# Reading the interface of a minibinder against an IS110 family transposase

The surface this binder covers, on an IS110 family transposase from Actinomycetes, is made of two helical stretches and the loops beside them. It mixes small hydrophobic side chains and a tyrosine with histidines, an aspartate and several basic residues.

Target sequence: MTVIIGMDPHKRSATIEIINQSATILATGRYGTDAAGYREMVTAAQQFPDRVWAIEGCNGVGRHLAHRLIHDGESVIDVPAKLSAQVRVFATGNGRKTDPVDAHSVALAALRSPNLRR

The starting design is a helical minibinder of 83 residues: SEFERSLRKFKEDVEALAREVKNKDLSDKQISTKIFDIALDNREFLSDNGMGPRETFKFIRALIIGAGSEQLARVAAELAARA

The predicted pose of the binder on its target:
Amino acid sequence: MTVIIGMDPHKRSATIEIINQSATILATGRYGTDAAGYREMVTAAQQFPDRVWAIEGCNGVGRHLAHRLIHDGESVIDVPAKLSAQVRVFATGNGRKTDPVDAHSVALAALRSPNLRR
Amino acid sequence: SEFERSLRKFKEDVEALAREVKNKDLSDKQISTKIFDIALDNREFLSDNGMGPRETFKFIRALIIGAGSEQLARVAAELAARA
């Protein structure tokens, strides 16, 4: 069963949330975006062998992470920041703060938008 | 300055890899992993200067031309071509 790993990357850290196809949260974590943090994050993801990474802005602050994942054989989906922000507004009142996009909103955007696949 | 310190750190990381490649029999995959590690470990500097993966790998290759091994230069070039 394919899980979706939603990622909200920042300069120094990335937050992930892993959901199943029913949007049930299976795991969460926060990792450094340096080489050591990357290894910890991938190690945590390995408990779910059938996985796809959904990253907000693969051409933005997370682009080195996204490229490293692709190079390492992982499946990666680019989630436009506008879309994850809209999902956040739709789901809750959290849309009052439009700057931060959490990993949950990224994962849900990917789950609900099959035409985002790379 | 912060730029100069960050650039120096990046160059030092690349030079350390060049020495390691010169002194060890590393596979292309081991070298590519170490190059990606350098990129992640310098992500703030690279991001602040608009350097994505492709630009980063080209810069790494440029830093090692004439001083590094042909293997290291080739792996960096291959990563840049794929980026």

All structures and binding outcomes here are computed, and none is measured. Each trial is made from, and compared with, the best design so far, called the parent sequence.

## Trial 1: L40R+D48G

Introduced into the parent sequence, L40R+D48G produces a large loss in predicted binding. In the parent, Leu40 on the binder's second helix rests against target Asp34, Ala35, Tyr38, His64 and Leu65, while binder Asp48 forms a salt bridge with target Lys11.

The variant cannot be placed reliably, so its contacts are unknown. Arginine probably fits poorly in leucine's largely hydrophobic site, and glycine removes a charge partner and tends to loosen helices. Either swap could be responsible.

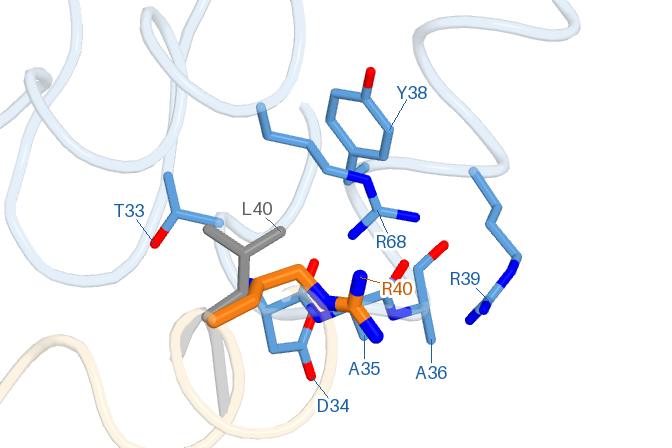
L40R overlaid on the parent's pose near target Asp34, Ala35 and Tyr38, with the old side chain gray, the new one orange and target residues blue. Here and below, any dashes link polar atoms that lie close in one sampled model; only those that persist from model to model count as bonds in the text.

## Trial 2: D37L+M51N

Following D37L+M51N, predicted binding is sharply reduced. Binder Asp37, on the second helix, normally touches target Ala35 and pairs with target Arg39 and Arg68. Binder Met51, in a loop, hydrogen-bonds through its backbone to target His64.

No dependable pose emerges. Leucine cannot form salt bridges, which makes it the likelier culprit, but this trial does not separate the swaps.

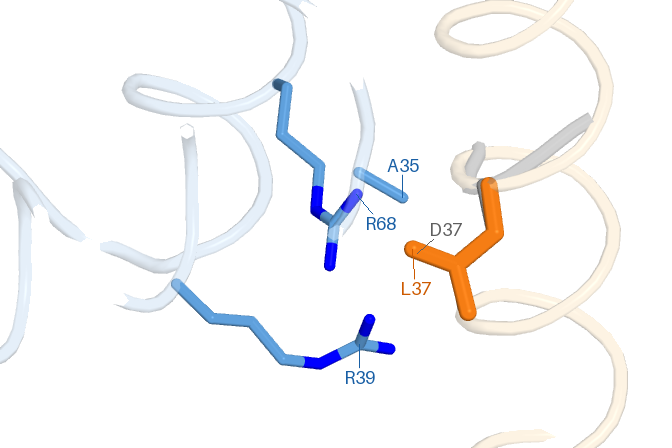
D37L superimposed on the parent's pose beside target Ala35, Arg39 and Arg68.

## Trial 3: S47Y+E55S

If the binder undergoes S47Y+E55S, its complex with the target is expected to form more readily. Ser47, on the binder's second helix, has no lasting target contact. Tyrosine reaches target Lys11, Val61 and His64 and hydrogen-bonds to the Val61 backbone. Binder Leu40 also picks up target Arg68.

Position 55, on the binder's third helix, makes no stable contact before or after. The aromatic ring covering more surface is thus the natural explanation, although neither swap is tested alone. Both are carried forward.

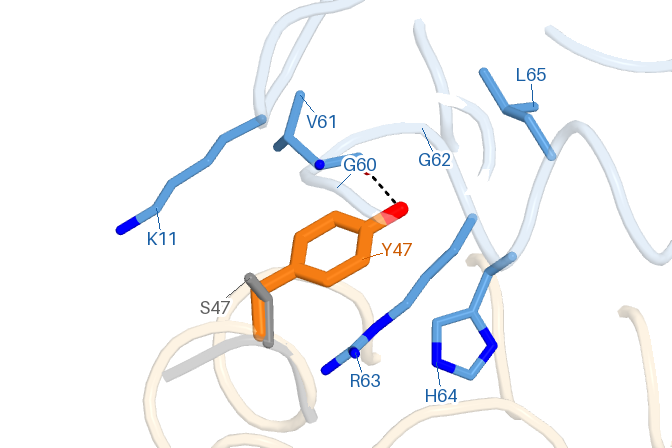
S47Y with target Lys11, Gly60, Val61 and His64.

## Trial 4: L46Q+A83P

In the new parent sequence, L46Q+A83P produces a loss in modelled binding. Leu46, on the binder's second helix, only grazes target His64, whereas glutamine lies against it and adds a hydrogen bond. At the binder's C-terminus, proline gives up Ala83's faint contact with target His67.

Binder Tyr47 and Met51 gain contacts with target Arg63, but binder Leu40 loses target Leu65 and Arg68, and binder Thr56 loses target His64. The new contacts may not repay the lost packing.

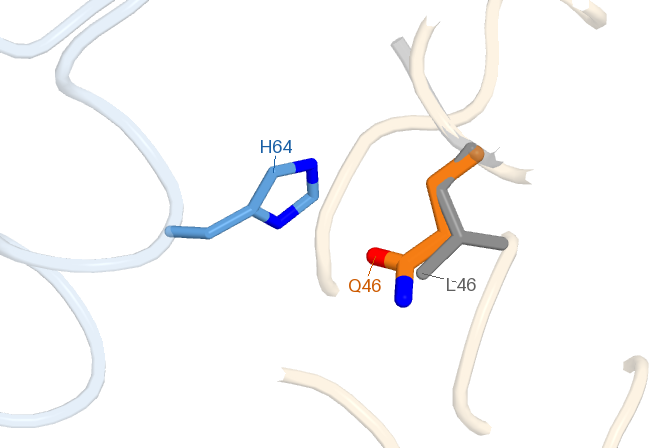
L46Q next to target His64.

## Trial 5: F36Q+L40W

After F36Q+L40W, computed binding is greatly reduced. Phe36, on the binder's second helix, lies across target His67, Arg68 and His71 in the parent, and the variant has no trustworthy pose to compare. Glutamine lacks a ring to lay against those flat side chains, and tryptophan may be too bulky for the Leu40 site.

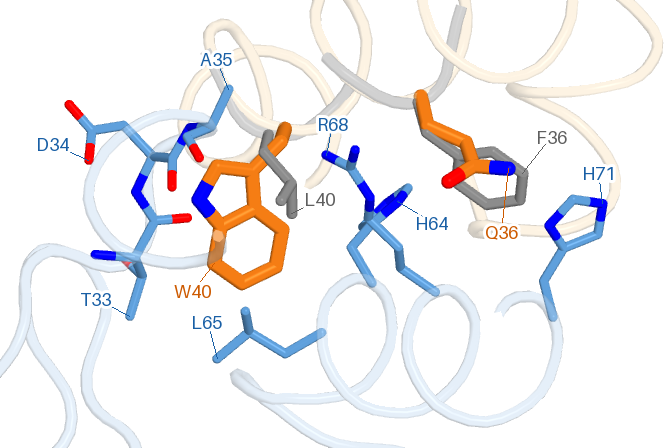
F36Q+L40W overlaid on the parent's pose among target Ala35, His64, Leu65, Arg68 and His71.

## Trial 6: R43N

With R43N, the complex is predicted to form less readily. Arg43, on the binder's second helix, hydrogen-bonds to target Thr33 and the backbone of target Lys11 and Arg12, and leans on target Thr33 and Asp34. The shorter asparagine keeps only the Lys11 bond.

Binder Glu44, Leu46 and Met51 gain contacts, while binder Phe57 loses target His67. In this parent, the lost reach seems to outweigh the gains.

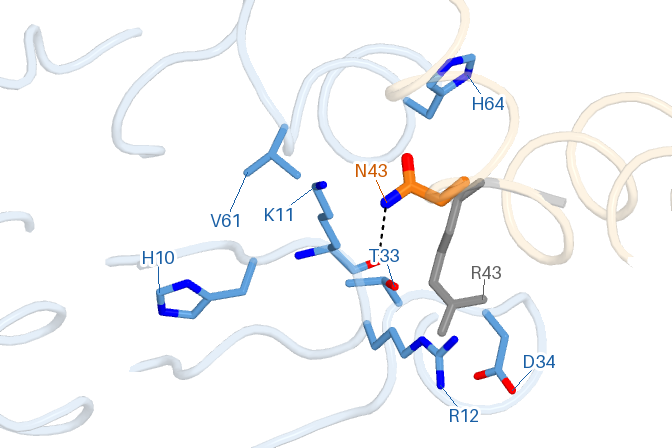
R43N with target Lys11, Arg12, Thr33 and Asp34.

## Trial 7: L40K

Placed in the parent sequence, L40K produces a large loss in predicted binding. Leucine's contacts with both target helices give way to no reliable pose at all. This single swap shows that binder position 40 matters in its own right, plausibly because lysine would bury a positive charge near target Arg68.

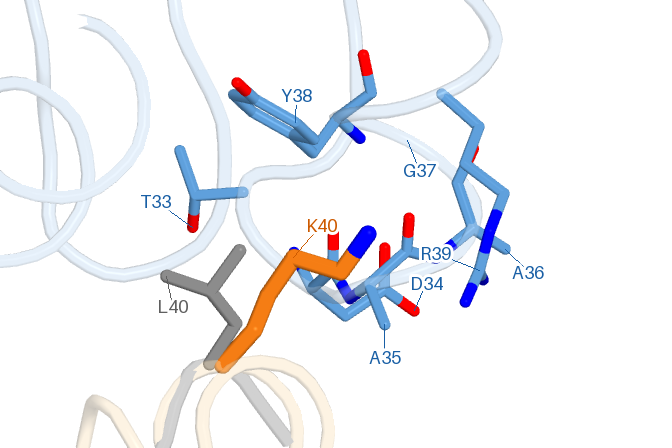
L40K laid onto the parent's pose near target Asp34, Ala35, Tyr38 and Arg39.

## Trial 8: D37E

Following D37E, modelled binding is reduced. The binder's glutamate still touches target Ala35 and pairs with Arg39, but the salt bridge to target Arg68 is gone. Since the charge is unchanged, geometry is the likely cause: aspartate appears to have the length that serves both arginines.

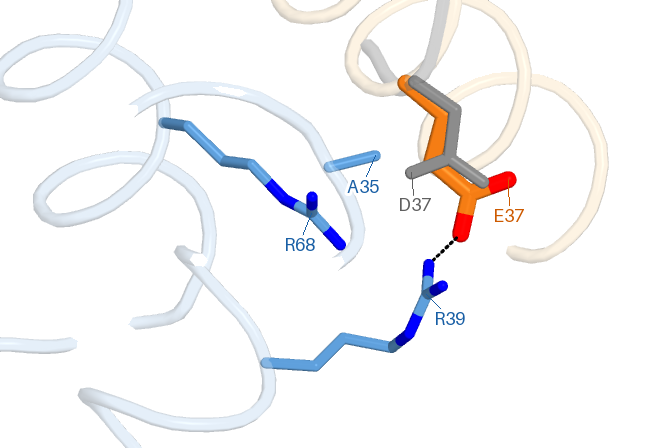
D37E with target Ala35, Arg39 and Arg68.

## Trial 9: L79K

If the binder takes L79K, the complex is expected to form far less readily. Leu79, on its fourth helix, just brushes target His71, while lysine presses against that ring and hydrogen-bonds to it. Binder Leu46 gains target His64, and binder Leu40 loses target Arg68.

These contacts do not explain so large a drop. Leucine may support the binder's own fold, or extra positive charge may be unwelcome near this basic surface.

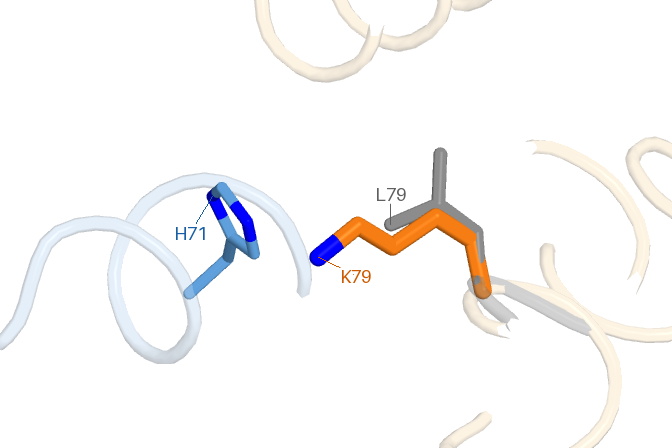
L79K beside target His71.

## Trial 10: D37N+E44Q

Introduced into the parent sequence, D37N+E44Q produces a steep loss in computed binding. Glu44, on the binder's second helix, ordinarily forms a salt bridge with target Arg12, as binder Asp37 does with target Arg39 and Arg68. The amides keep roughly the same shapes, yet no convincing pose remains. That points to charge being important at one or both positions.

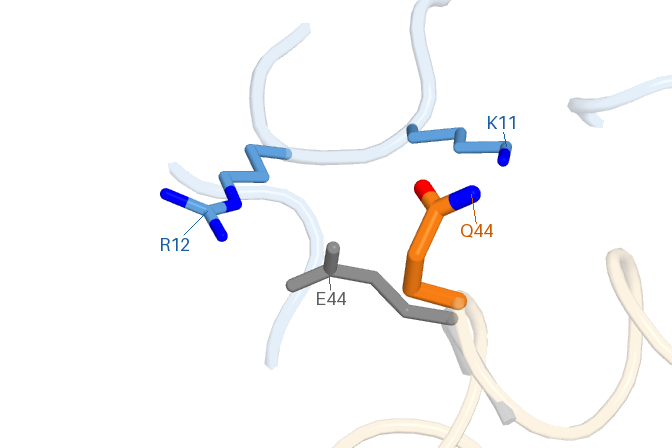
E44Q overlaid on the parent's pose by target Lys11 and Arg12.

## Trial 11: L40V+E44Y

After L40V+E44Y, predicted binding is much reduced, and the binder's placement becomes uncertain. Valine is hydrophobic but shorter than leucine and less comfortable in a helix, so it may fail to span the site. Tyrosine cannot replace the salt bridge to target Arg12. The share due to each swap is unknown.

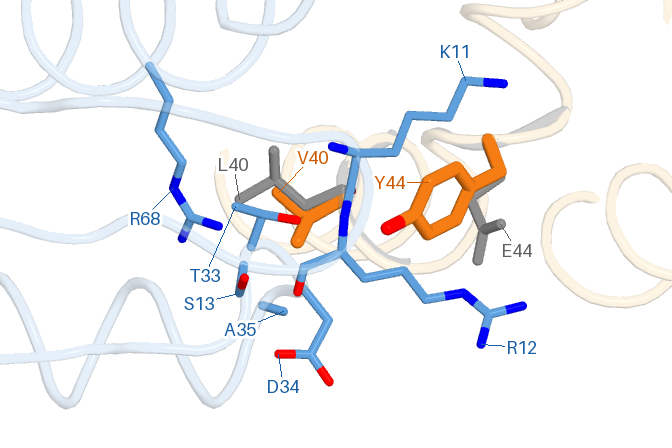
L40V+E44Y superimposed on the parent's pose near target Lys11, Arg12, Asp34 and Ala35.

## Trial 12: D37Q+L46S

With D37Q+L46S, the complex is predicted to form far less readily. There is no reliable pose from which to read new contacts. Glutamine removes the charge facing target Arg39 and Arg68, echoing the other neutral replacements of binder Asp37. Serine also strips hydrophobic bulk from beside target His64, which may contribute.

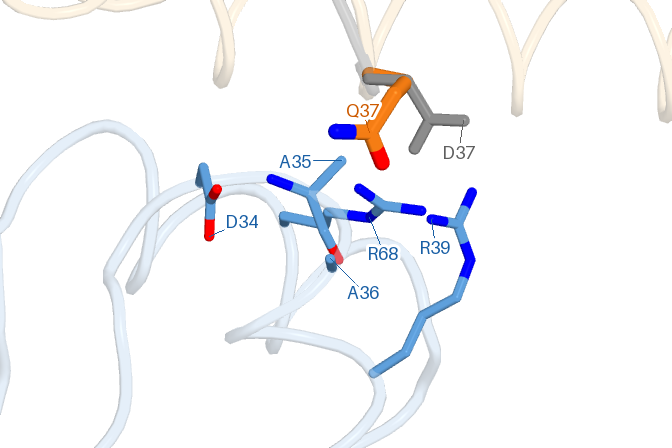
D37Q laid onto the parent's pose beside target Ala35, Arg39 and Arg68.

## Trial 13: F57M+L79F

Made in the parent sequence, F57M+L79F produces a large loss in modelled binding. Phe57, on the binder's third helix, rests on target His67, and methionine does not hold that contact. The binder's new Phe79 settles against target His71, which also gains a hydrogen bond from binder Ser32.

Binder Tyr47 adds target Arg63, while binder Thr56 loses target His64. Weaker packing along the third helix may be the cost, or the binder may need leucine at 79, as trial 9 also suggests.

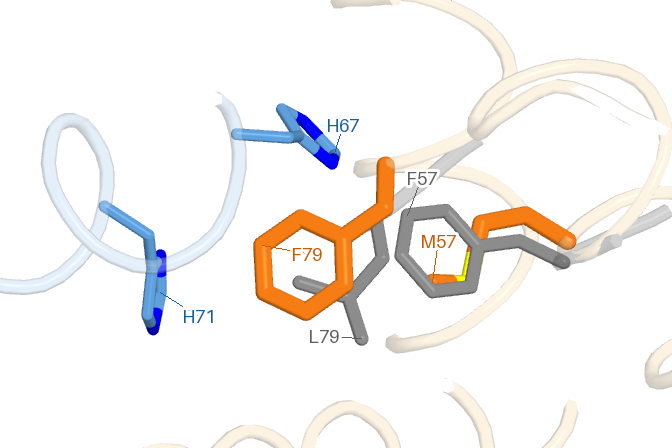
F57M+L79F with target His67 and His71.

## Trial 14: D41N

Following D41N, predicted binding is enhanced. Asp41, on the binder's second helix, hydrogen-bonds to the backbone of target Ala35 but sits close to the like charge of target Asp34. Asparagine keeps the bond and drops the charge, so relief of repulsion is the likely reason. D41N joins the parent sequence.

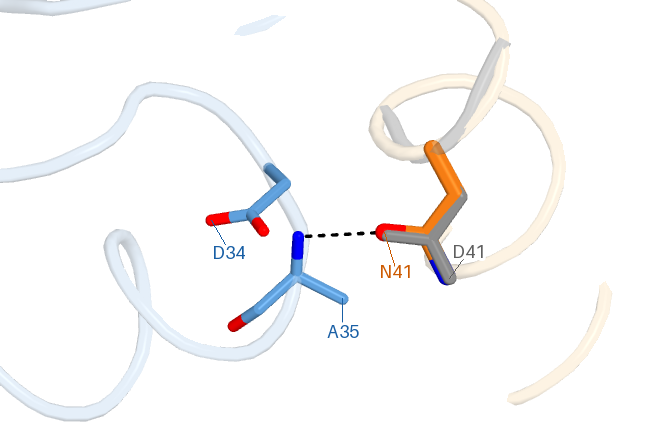
D41N with target Asp34 and Ala35.

## Trial 15: I35V+R43N

If the binder undergoes I35V+R43N, the complex is expected to form more readily. Position 35, on its second helix, has no persistent target contact with either side chain. Binder Asn43 gives up arginine's contacts with target Thr33 and Asp34, keeps the hydrogen bond to the target's Lys11 backbone and adds one to its Val61 backbone. Binder Glu44 also gains target Lys11.

R43N alone was unfavorable in trial 6, where the Val61 bond was absent. The difference could come from I35V, the inherited D41N or both. I35V and R43N are carried forward together.

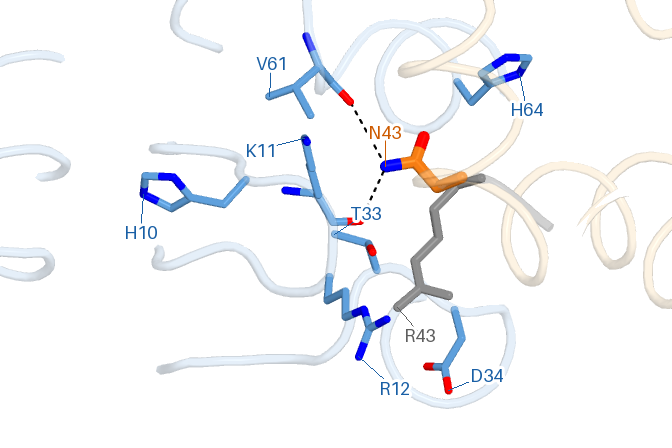
R43N with target Lys11, Thr33, Asp34 and Val61.

## Trial 16: L46N

Introduced into this parent sequence, L46N produces a loss in computed binding. Both side chains touch target His64, but their neighbors rearrange. Binder Asn43 trades its bonds to the target's Lys11 and Val61 backbone for contact with His64. Binder Tyr47 loses target Gly60, while gaining target Arg63 and a bond to the Val61 backbone.

Leucine may help hold this region in position, which would fit the losses in both other trials with a polar residue here.

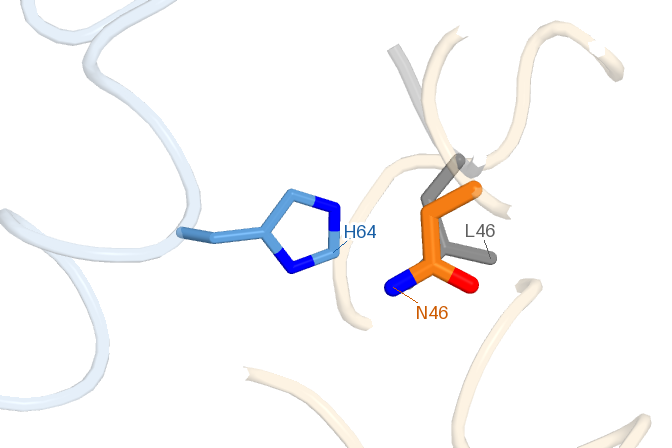
L46N beside target His64.

## What this target wants from a binder

The best design comes from trial 15 and carries I35V+D41N+R43N+S47Y+E55S. Its predicted binding is far better than that of the starting design, and its interface is modelled with confidence.

Final sequence: SEFERSLRKFKEDVEALAREVKNKDLSDKQISTKVFDIALNNNEFLYDNGMGPRSTFKFIRALIIGAGSEQLARVAAELAARA

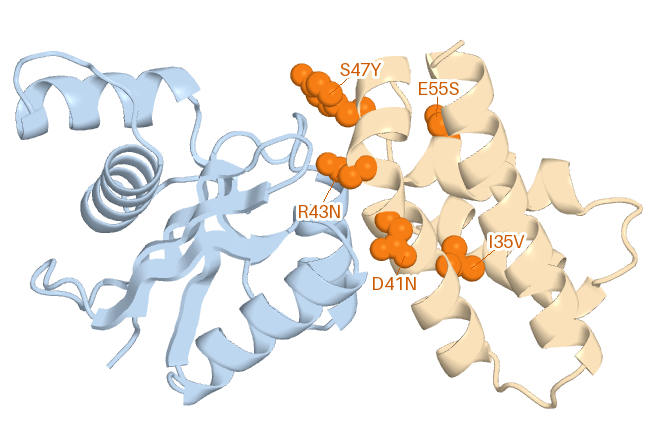
The whole final complex, with the target pale blue, the binder pale orange and side chains that differ from the start as orange spheres.

The predictions favor an interface carried by the binder's second helix, with leucine at 40 between the target helices and aspartate at 37 bridging target Arg39 and Arg68. They prefer neutral asparagine at binder position 41, beside target Asp34. Asparagine at 43 is favored only in the company of binder Val35 and Asn41.

Paired swaps give less direct support for aromatic binder residues at 36 and 57 against target His67, tyrosine at 47 over the target's Val61 loop, and acids at 44 and 48 facing target Arg12 and Lys11.

On the binder, the predictions argue against positive charge at 40 and probably a change of size there, a longer or neutral residue at 37, polar residues at 46, and replacing Leu79. An added hydrogen bond does not by itself signal better predicted binding, so check what the rest of the interface gives up for it.